Client: The target is a mobile-element-associated regulatory protein.

Target sequence: MSLRKSTINYLESELRNYPYMDKDINRVREEVLHPYTEIDENIGGGRSGANVSVTEIKATRVVNDRRLAQLTRLKVAIEIVYNETSDEGRKLMDLYYFAKPRTLNLTGVADEIYISKSTAYDLRKGILKMLADELGLIH

Starting minibinder: MSEEEWARRSRDRARERLADLAEEIADAFEATLEAVARGDGDPDALFAEFAQEATLDTEDVVYDNAHIATEEYKEMKRRQLGGGR

Structure prediction before any mutation:
């Protein structure tokens, strides 16, 4: 079964974001723990007098909790795929998706790790399929 | 599939993929212009990042289309020689 173009684009976008996910997760976690820190940062100690409604506080918490859960799910899914793929698959993920700055297209990765172009395409397809399956995506 | 059909499919797919890429690159360039205008970073670095990403994306599209066309050609020839089960 092949993946739709839109699914491929989404999955590759998330794979390329993986190196930043720990930083993103920590940032969202701080927002959950301290929802008004950004409001107070230039003034200091104004939280006791804050005029943010209970409804706004609950809505912000719900949004940030969902963001945190989604980022964590993506991170875990990517790590599961990374551990379950072949040695060549891991090298491909490191060089093609995780490396920053990005320096190689797919055929360049194939050359770098001494596999055929066809093998590189098969590995990429397999990695994307495994990730889609791990996330429960319909394809 | 005949060779004529294979060529037509390959041409149409490549044209569609390249048109999509052109729009994506134009959108990325506009985003880069906006980032520069906002002062989000050094303009030289922002445009260099845009150019790097656009170049790599273009190479991927070109090689993807060549690979798919090649694999479909080989499959077409395999079916012409033997007919599988």

Consultant: All structures and binding changes here are computed predictions, not experimental observations.

Client: True or false: relative to the starting binder, D64E would favor binding.

Consultant: True, with a large predicted gain. Asp64, on the binder's second helix, only grazes the target's Tyr121 and Arg124. Glu64 lies against Tyr121, makes a backbone hydrogen bond with it and forms a salt bridge with Arg124. The extra methylene probably gives the acid the reach it needs. This becomes the template, the best design so far, on which the next step builds.

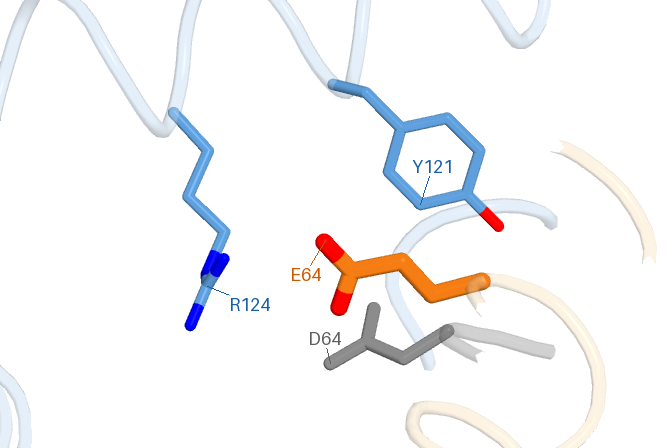
D64E beside the target's Tyr121 and Arg124, with the old side chain gray, the new one orange and target residues blue. The close-ups each come from a single predicted structure, whose polar contacts are dashed; a bond that most other predictions lack is treated as absent in the text.

Client: Would swapping the template for the E64F variant improve our hit?

Consultant: No, it is a large predicted setback. Phenylalanine might suit the target's Tyr121 ring, but it cannot pair with the charge of Arg124. No reliable pose emerges, so that explanation is an inference.

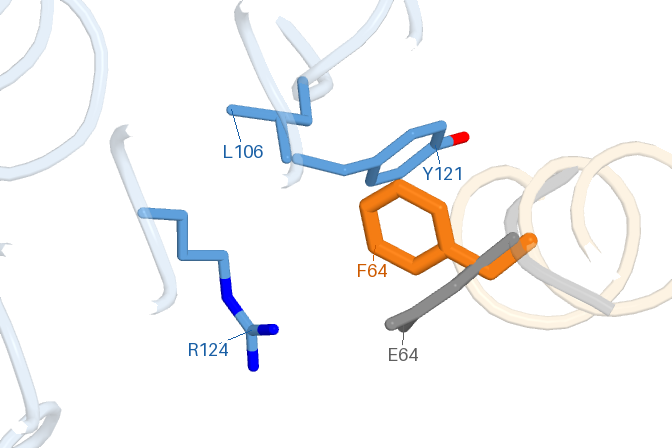
E64F laid onto the template's pose, near the target's Leu106, Tyr121 and Arg124.

Client: Is the interaction likely to be reinforced by D60L, H67S and E71G?

Consultant: No, likely badly undermined, and the binder's placement becomes uncertain. In the template, Asp60 hydrogen-bonds to the target's Tyr96 and Leu106 backbone and pairs with Arg102, none of which a leucine side chain can do. The binder's His67 rests on the target's Ser118 and Tyr121, while its Glu71 hardly reaches Ser118. Losing Asp60 is a plausible cause, but it is not isolated.

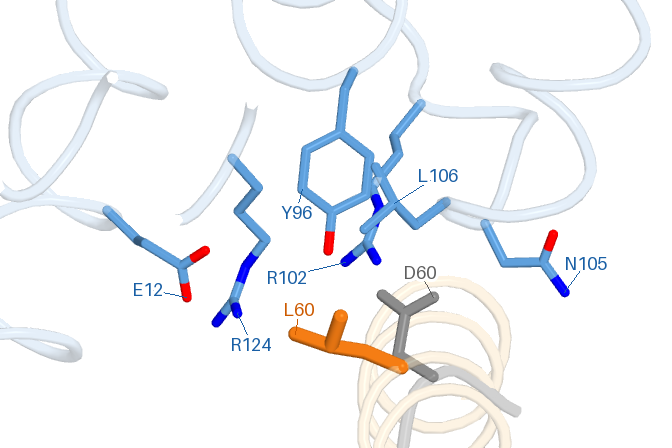
D60L laid onto the template's pose, near the target's Tyr96, Arg102, Asn105 and Leu106.

Client: True or false: E53Y, D57Y and Y63L together would favor binding.

Consultant: False; predicted binding falls sharply. The binder's Glu53 and Asp57 both form salt bridges with Arg102 in a target loop, and the uncharged tyrosines keep neither. Binder Tyr63 sits against the target's Thr107, which leucine only brushes. The lost charge pairs may matter most.

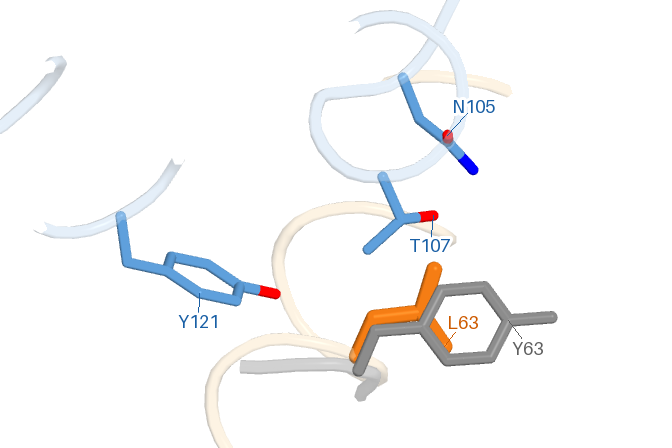
Y63L with the target's Asn105, Thr107 and Tyr121.

Client: Would D57W alone improve on the template?

Consultant: No, a major setback is predicted, with no dependable pose. A bulky neutral ring replaces the small acid that pairs with the target's Arg102, so lost charge, crowding or both could be responsible.

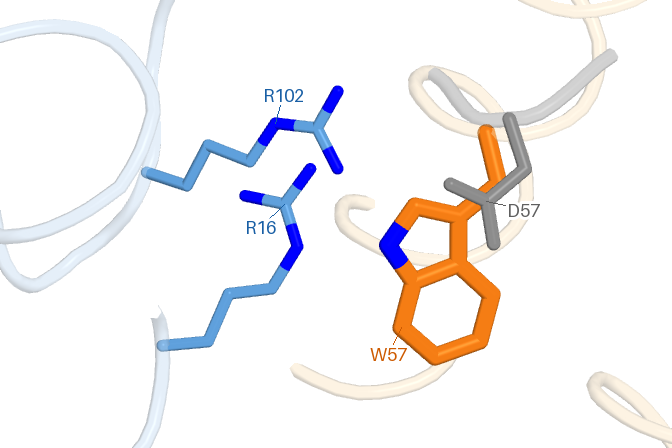
D57W with the target's Arg16 and Arg102.

Client: Are E24Y, D60S and H67S likely to reinforce the interaction?

Consultant: No, they are expected to weaken it greatly. Glu24, on the binder's first helix, has a salt bridge to the target's Lys5 and a hydrogen bond to Asn9. Serine is polar, but probably too short to replace the binder's Asp60 against target Tyr96, or its His67 against target Tyr121. The variant cannot be placed reliably, and the effects cannot be separated.

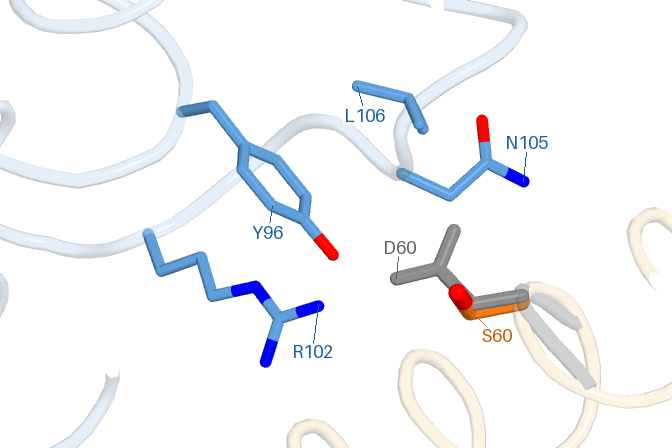
D60S laid onto the template's pose, near the target's Tyr96, Arg102, Asn105 and Leu106.

Client: True or false: D20E, H67Y and G83R would favor binding.

Consultant: False; predicted binding is about the same, so the template stays. The binder's Glu20 touches target Lys5 as Asp20 does, and its position 83 makes no lasting contact either way. Tyr67 loses histidine's hydrogen bond to the target's Ser118 but still covers Ser118 and Tyr121, suggesting that another ring can serve there.

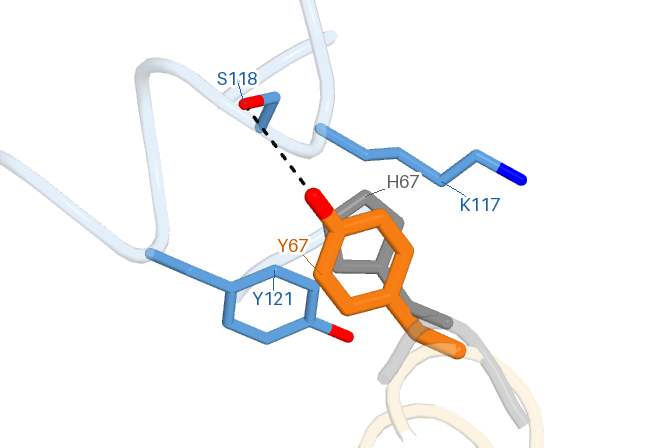
H67Y with the target's Lys117, Ser118 and Tyr121.

Client: Would moving to the E24R variant improve our hit?

Consultant: Yes, it is a predicted improvement. Arg24 gives up glutamate's salt bridge to the target's Lys5 and hydrogen bond to Asn9, and leans on Asn9 instead. Meanwhile the binder's Asp20 gains a hydrogen bond to Asn9. That may compensate, though the contacts do not fully explain the gain. E24R joins the template.

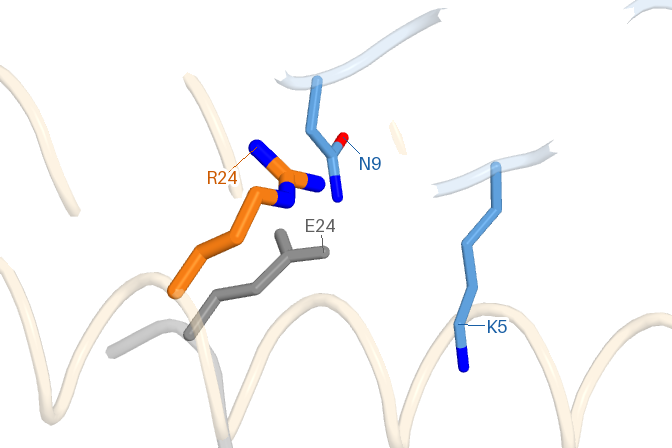
E24R with the target's Lys5 and Asn9.

Client: Is the interaction likely to be reinforced by R24V, E53Q and E64P?

Consultant: No, likely severely undermined, leaving no trustworthy pose. This step removes the acids facing the target's Arg102 and Arg124 from positions 53 and 64, and shortens the side chain that meets its Asn9. Proline also lacks the backbone hydrogen a helix needs, so it may distort the binder's second helix.

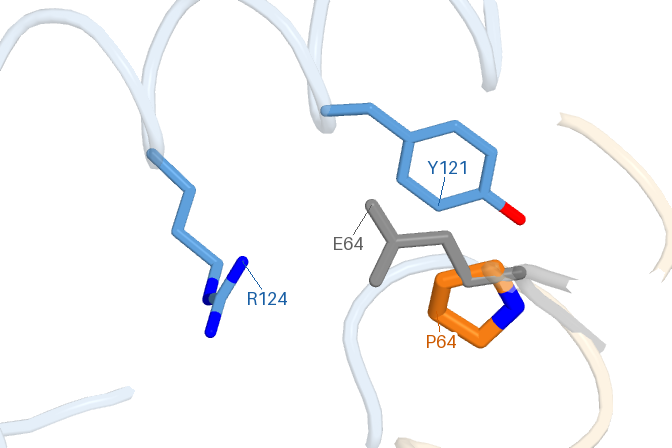
E64P with the target's Tyr121 and Arg124.

Client: True or false: relative to the template, H67V would favor binding.

Consultant: False; it is predicted to disfavor binding strongly. The binder's His67 lies against Ser118 and Tyr121 on a target helix, and valine scarcely reaches either. A short, branched side chain seems unable to cover the surface that a flat ring does.

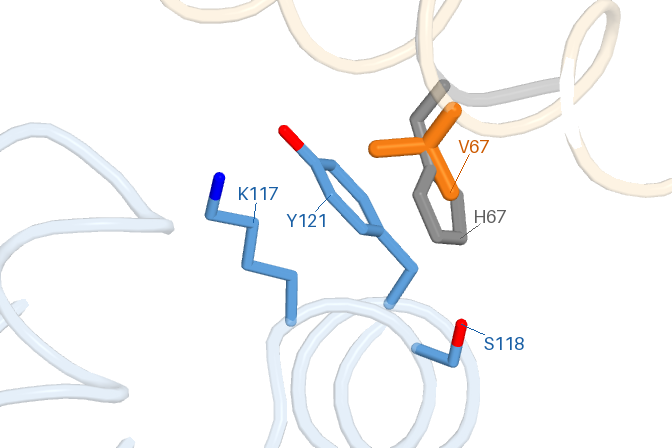
H67V with the target's Lys117, Ser118 and Tyr121.

Client: Would a variant with Q52E, E59Q and E64V be an improvement?

Consultant: No, it is a large computed setback, without a credible pose. In the template, Gln52 skims the target's Arg102 and Thr103, and Glu59 hydrogen-bonds to its Asn105. Those substitutions preserve shape, whereas valine at binder position 64 loses both reach and the charge for target Arg124, making it the likeliest culprit.

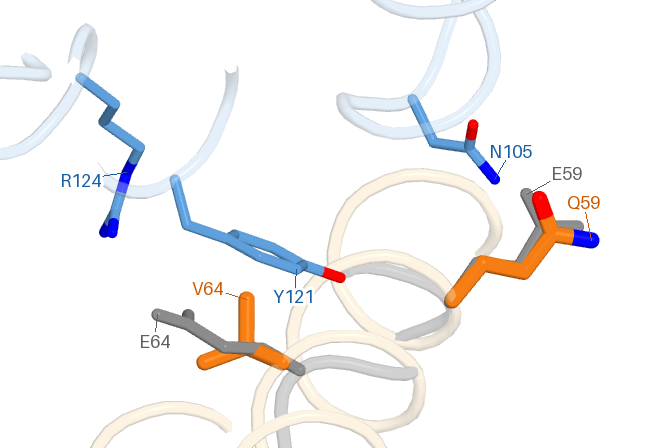
E64V and E59Q laid onto the template's pose, near the target's Asn105, Tyr121 and Arg124.

Client: Are D57W, E59Q and E64M likely to strengthen the interaction?

Consultant: No, it is predicted to be far weaker, and the pose is unresolved. D57W is already damaging alone. Methionine has roughly glutamate's length but no charge, so the salt bridge from binder position 64 to target Arg124 goes too.

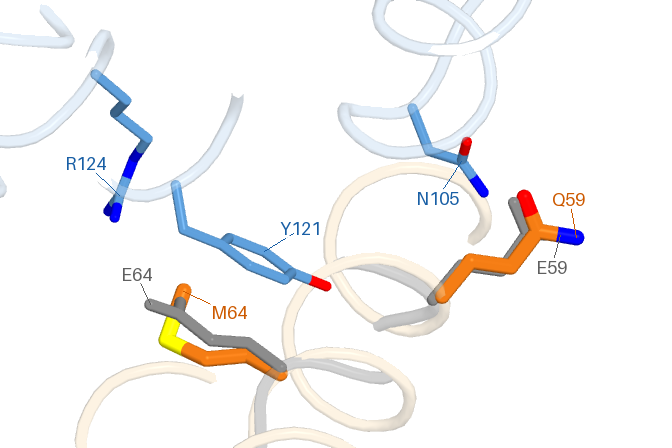
E64M and E59Q laid onto the template's pose, near the target's Asn105, Tyr121 and Arg124.

Client: True or false: R17D, E53N and E59Q would favor binding.

Consultant: True, predicted binding improves. Arg17, on the binder's first helix, has no stable contact, while Asp17 forms a salt bridge with the target's Lys5. Binder Gln59 keeps the hydrogen bond to target Asn105. Binder positions 53 and 60 both lose their salt bridges to target Arg102, although Asp57 retains its own. The new charge pair plausibly outweighs those losses, but no substitution is isolated. All three enter the template.

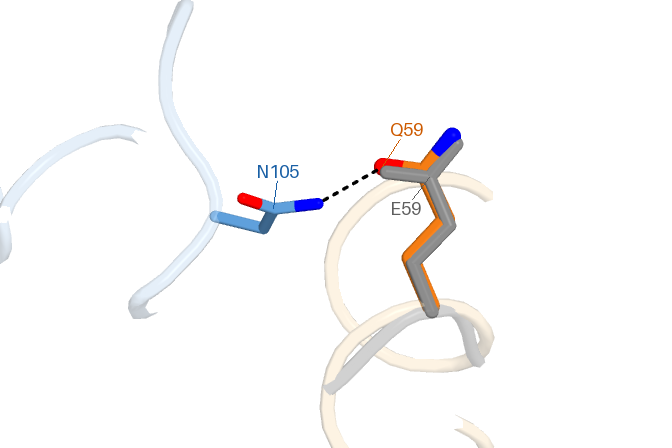
E59Q with the target's Asn105.

Client: Would swapping the template for the Y63N variant improve our hit?

Consultant: No, the prediction is a lateral change, and Tyr63 stays. Tyrosine rests on the target's Thr107, whereas asparagine only grazes Asn105, Thr107 and Tyr121. That packing apparently contributes little.

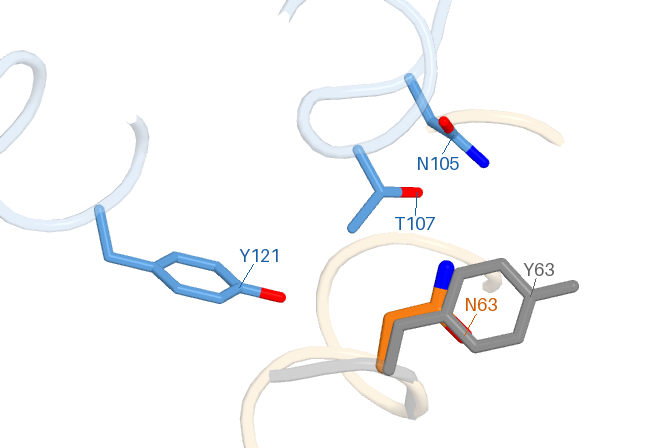
Y63N with the target's Asn105, Thr107 and Tyr121.

Client: Is the interaction likely to be reinforced by Q52M, D57L and D60Y?

Consultant: No, likely heavily undermined, with no convincing placement. The binder's Gln52 hydrogen-bonds to the backbone of target Arg102, its Asp57 pairs with that arginine's charge, and its Asp60 bonds to target Tyr96 and Leu106. Greasier or bulkier replacements probably dismantle this polar network.

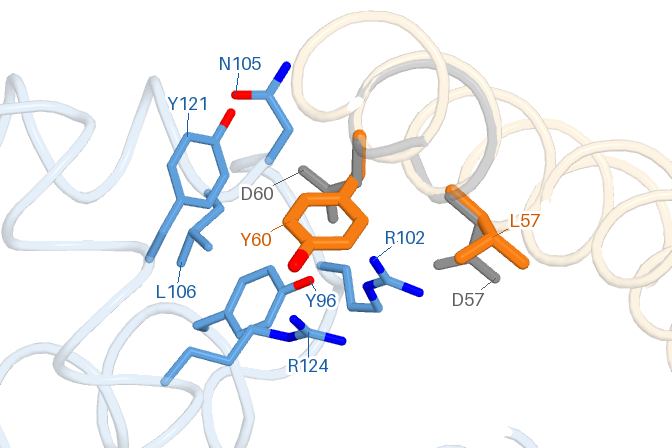
D60Y and D57L laid onto the template's pose, near the target's Tyr96, Arg102, Asn105 and Leu106.

Client: True or false: A31E, Q59E and Y63D would favor binding.

Consultant: False; modelled binding is essentially unaffected, and the template is kept. Binder position 31 has no steady contact, and position 59 hydrogen-bonds to the target's Asn105 as either amide or acid. Asp63 trades packing against target Thr107 for a hydrogen bond to it, seemingly an even exchange.

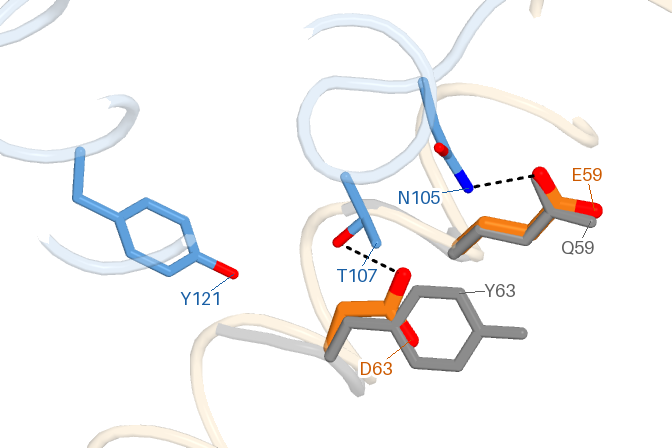
Y63D and Q59E with the target's Asn105, Thr107 and Tyr121.

Client: Would the variant with D20I, N53D and E64I improve our hit?

Consultant: No, it is a large predicted setback, and the binder shifts. Its Ile64 lies on the target's Tyr10, Ser13 and Glu14 instead of Tyr121 and Arg124. Its Ile20 leaves target Lys5 and Asn9 for Arg27, and its Asp53 meets target Pro101. Losing polar anchors on both helices may let it settle elsewhere.

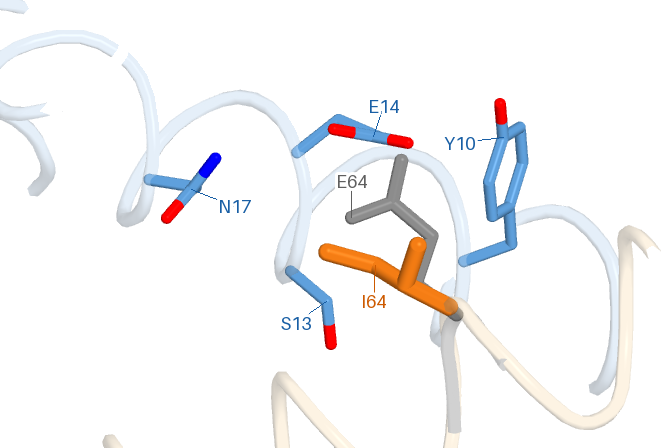
E64I with the old binder laid onto the new pose, near the target's Tyr10, Ser13, Glu14 and Asn17.

Client: Which design comes out best overall?

Consultant: The template carrying R17D, E24R, E53N, E59Q and D64E. It is predicted to bind far better than the start, with a confidently modelled interface.

Its sequence: MSEEEWARRSRDRAREDLADLAERIADAFEATLEAVARGDGDPDALFAEFAQNATLDTQDVVYENAHIATEEYKEMKRRQLGGGR

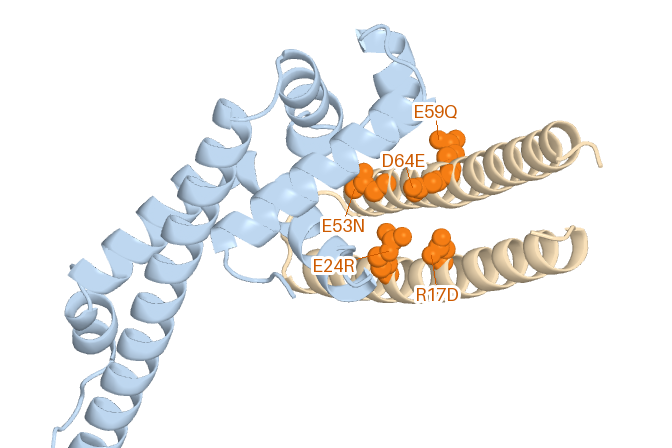
The whole final complex, with the target pale blue, the binder pale orange and side chains that differ from the start as orange spheres.

Client: What does this target want from a binder?

Consultant: The predictions favor acids facing its positive side chains. The clearest cases are the binder's Glu64, long enough to reach target Arg124 and Tyr121, and its Asp57, paired with target Arg102. They also favor a ring at binder position 67, against the target's Ser118 and Tyr121, and arginine over glutamate at position 24, beside target Asn9.

Support for the binder's Asp17, facing target Lys5, and its Asp60, bonded to target Tyr96 and Leu106, comes only from combined substitutions. The same holds for its Asp20 and Gln52. Binder Leu56 lies along the target loop from Arg102 to Asn105 but is never varied. Position 59 appears to accept acid or amide, and position 63 tolerates small polar residues.

The predictions argue against hydrophobic replacements for the binder's acids at 57, 60 and 64, against small side chains at 67, and against proline at 64 in the contacting helix.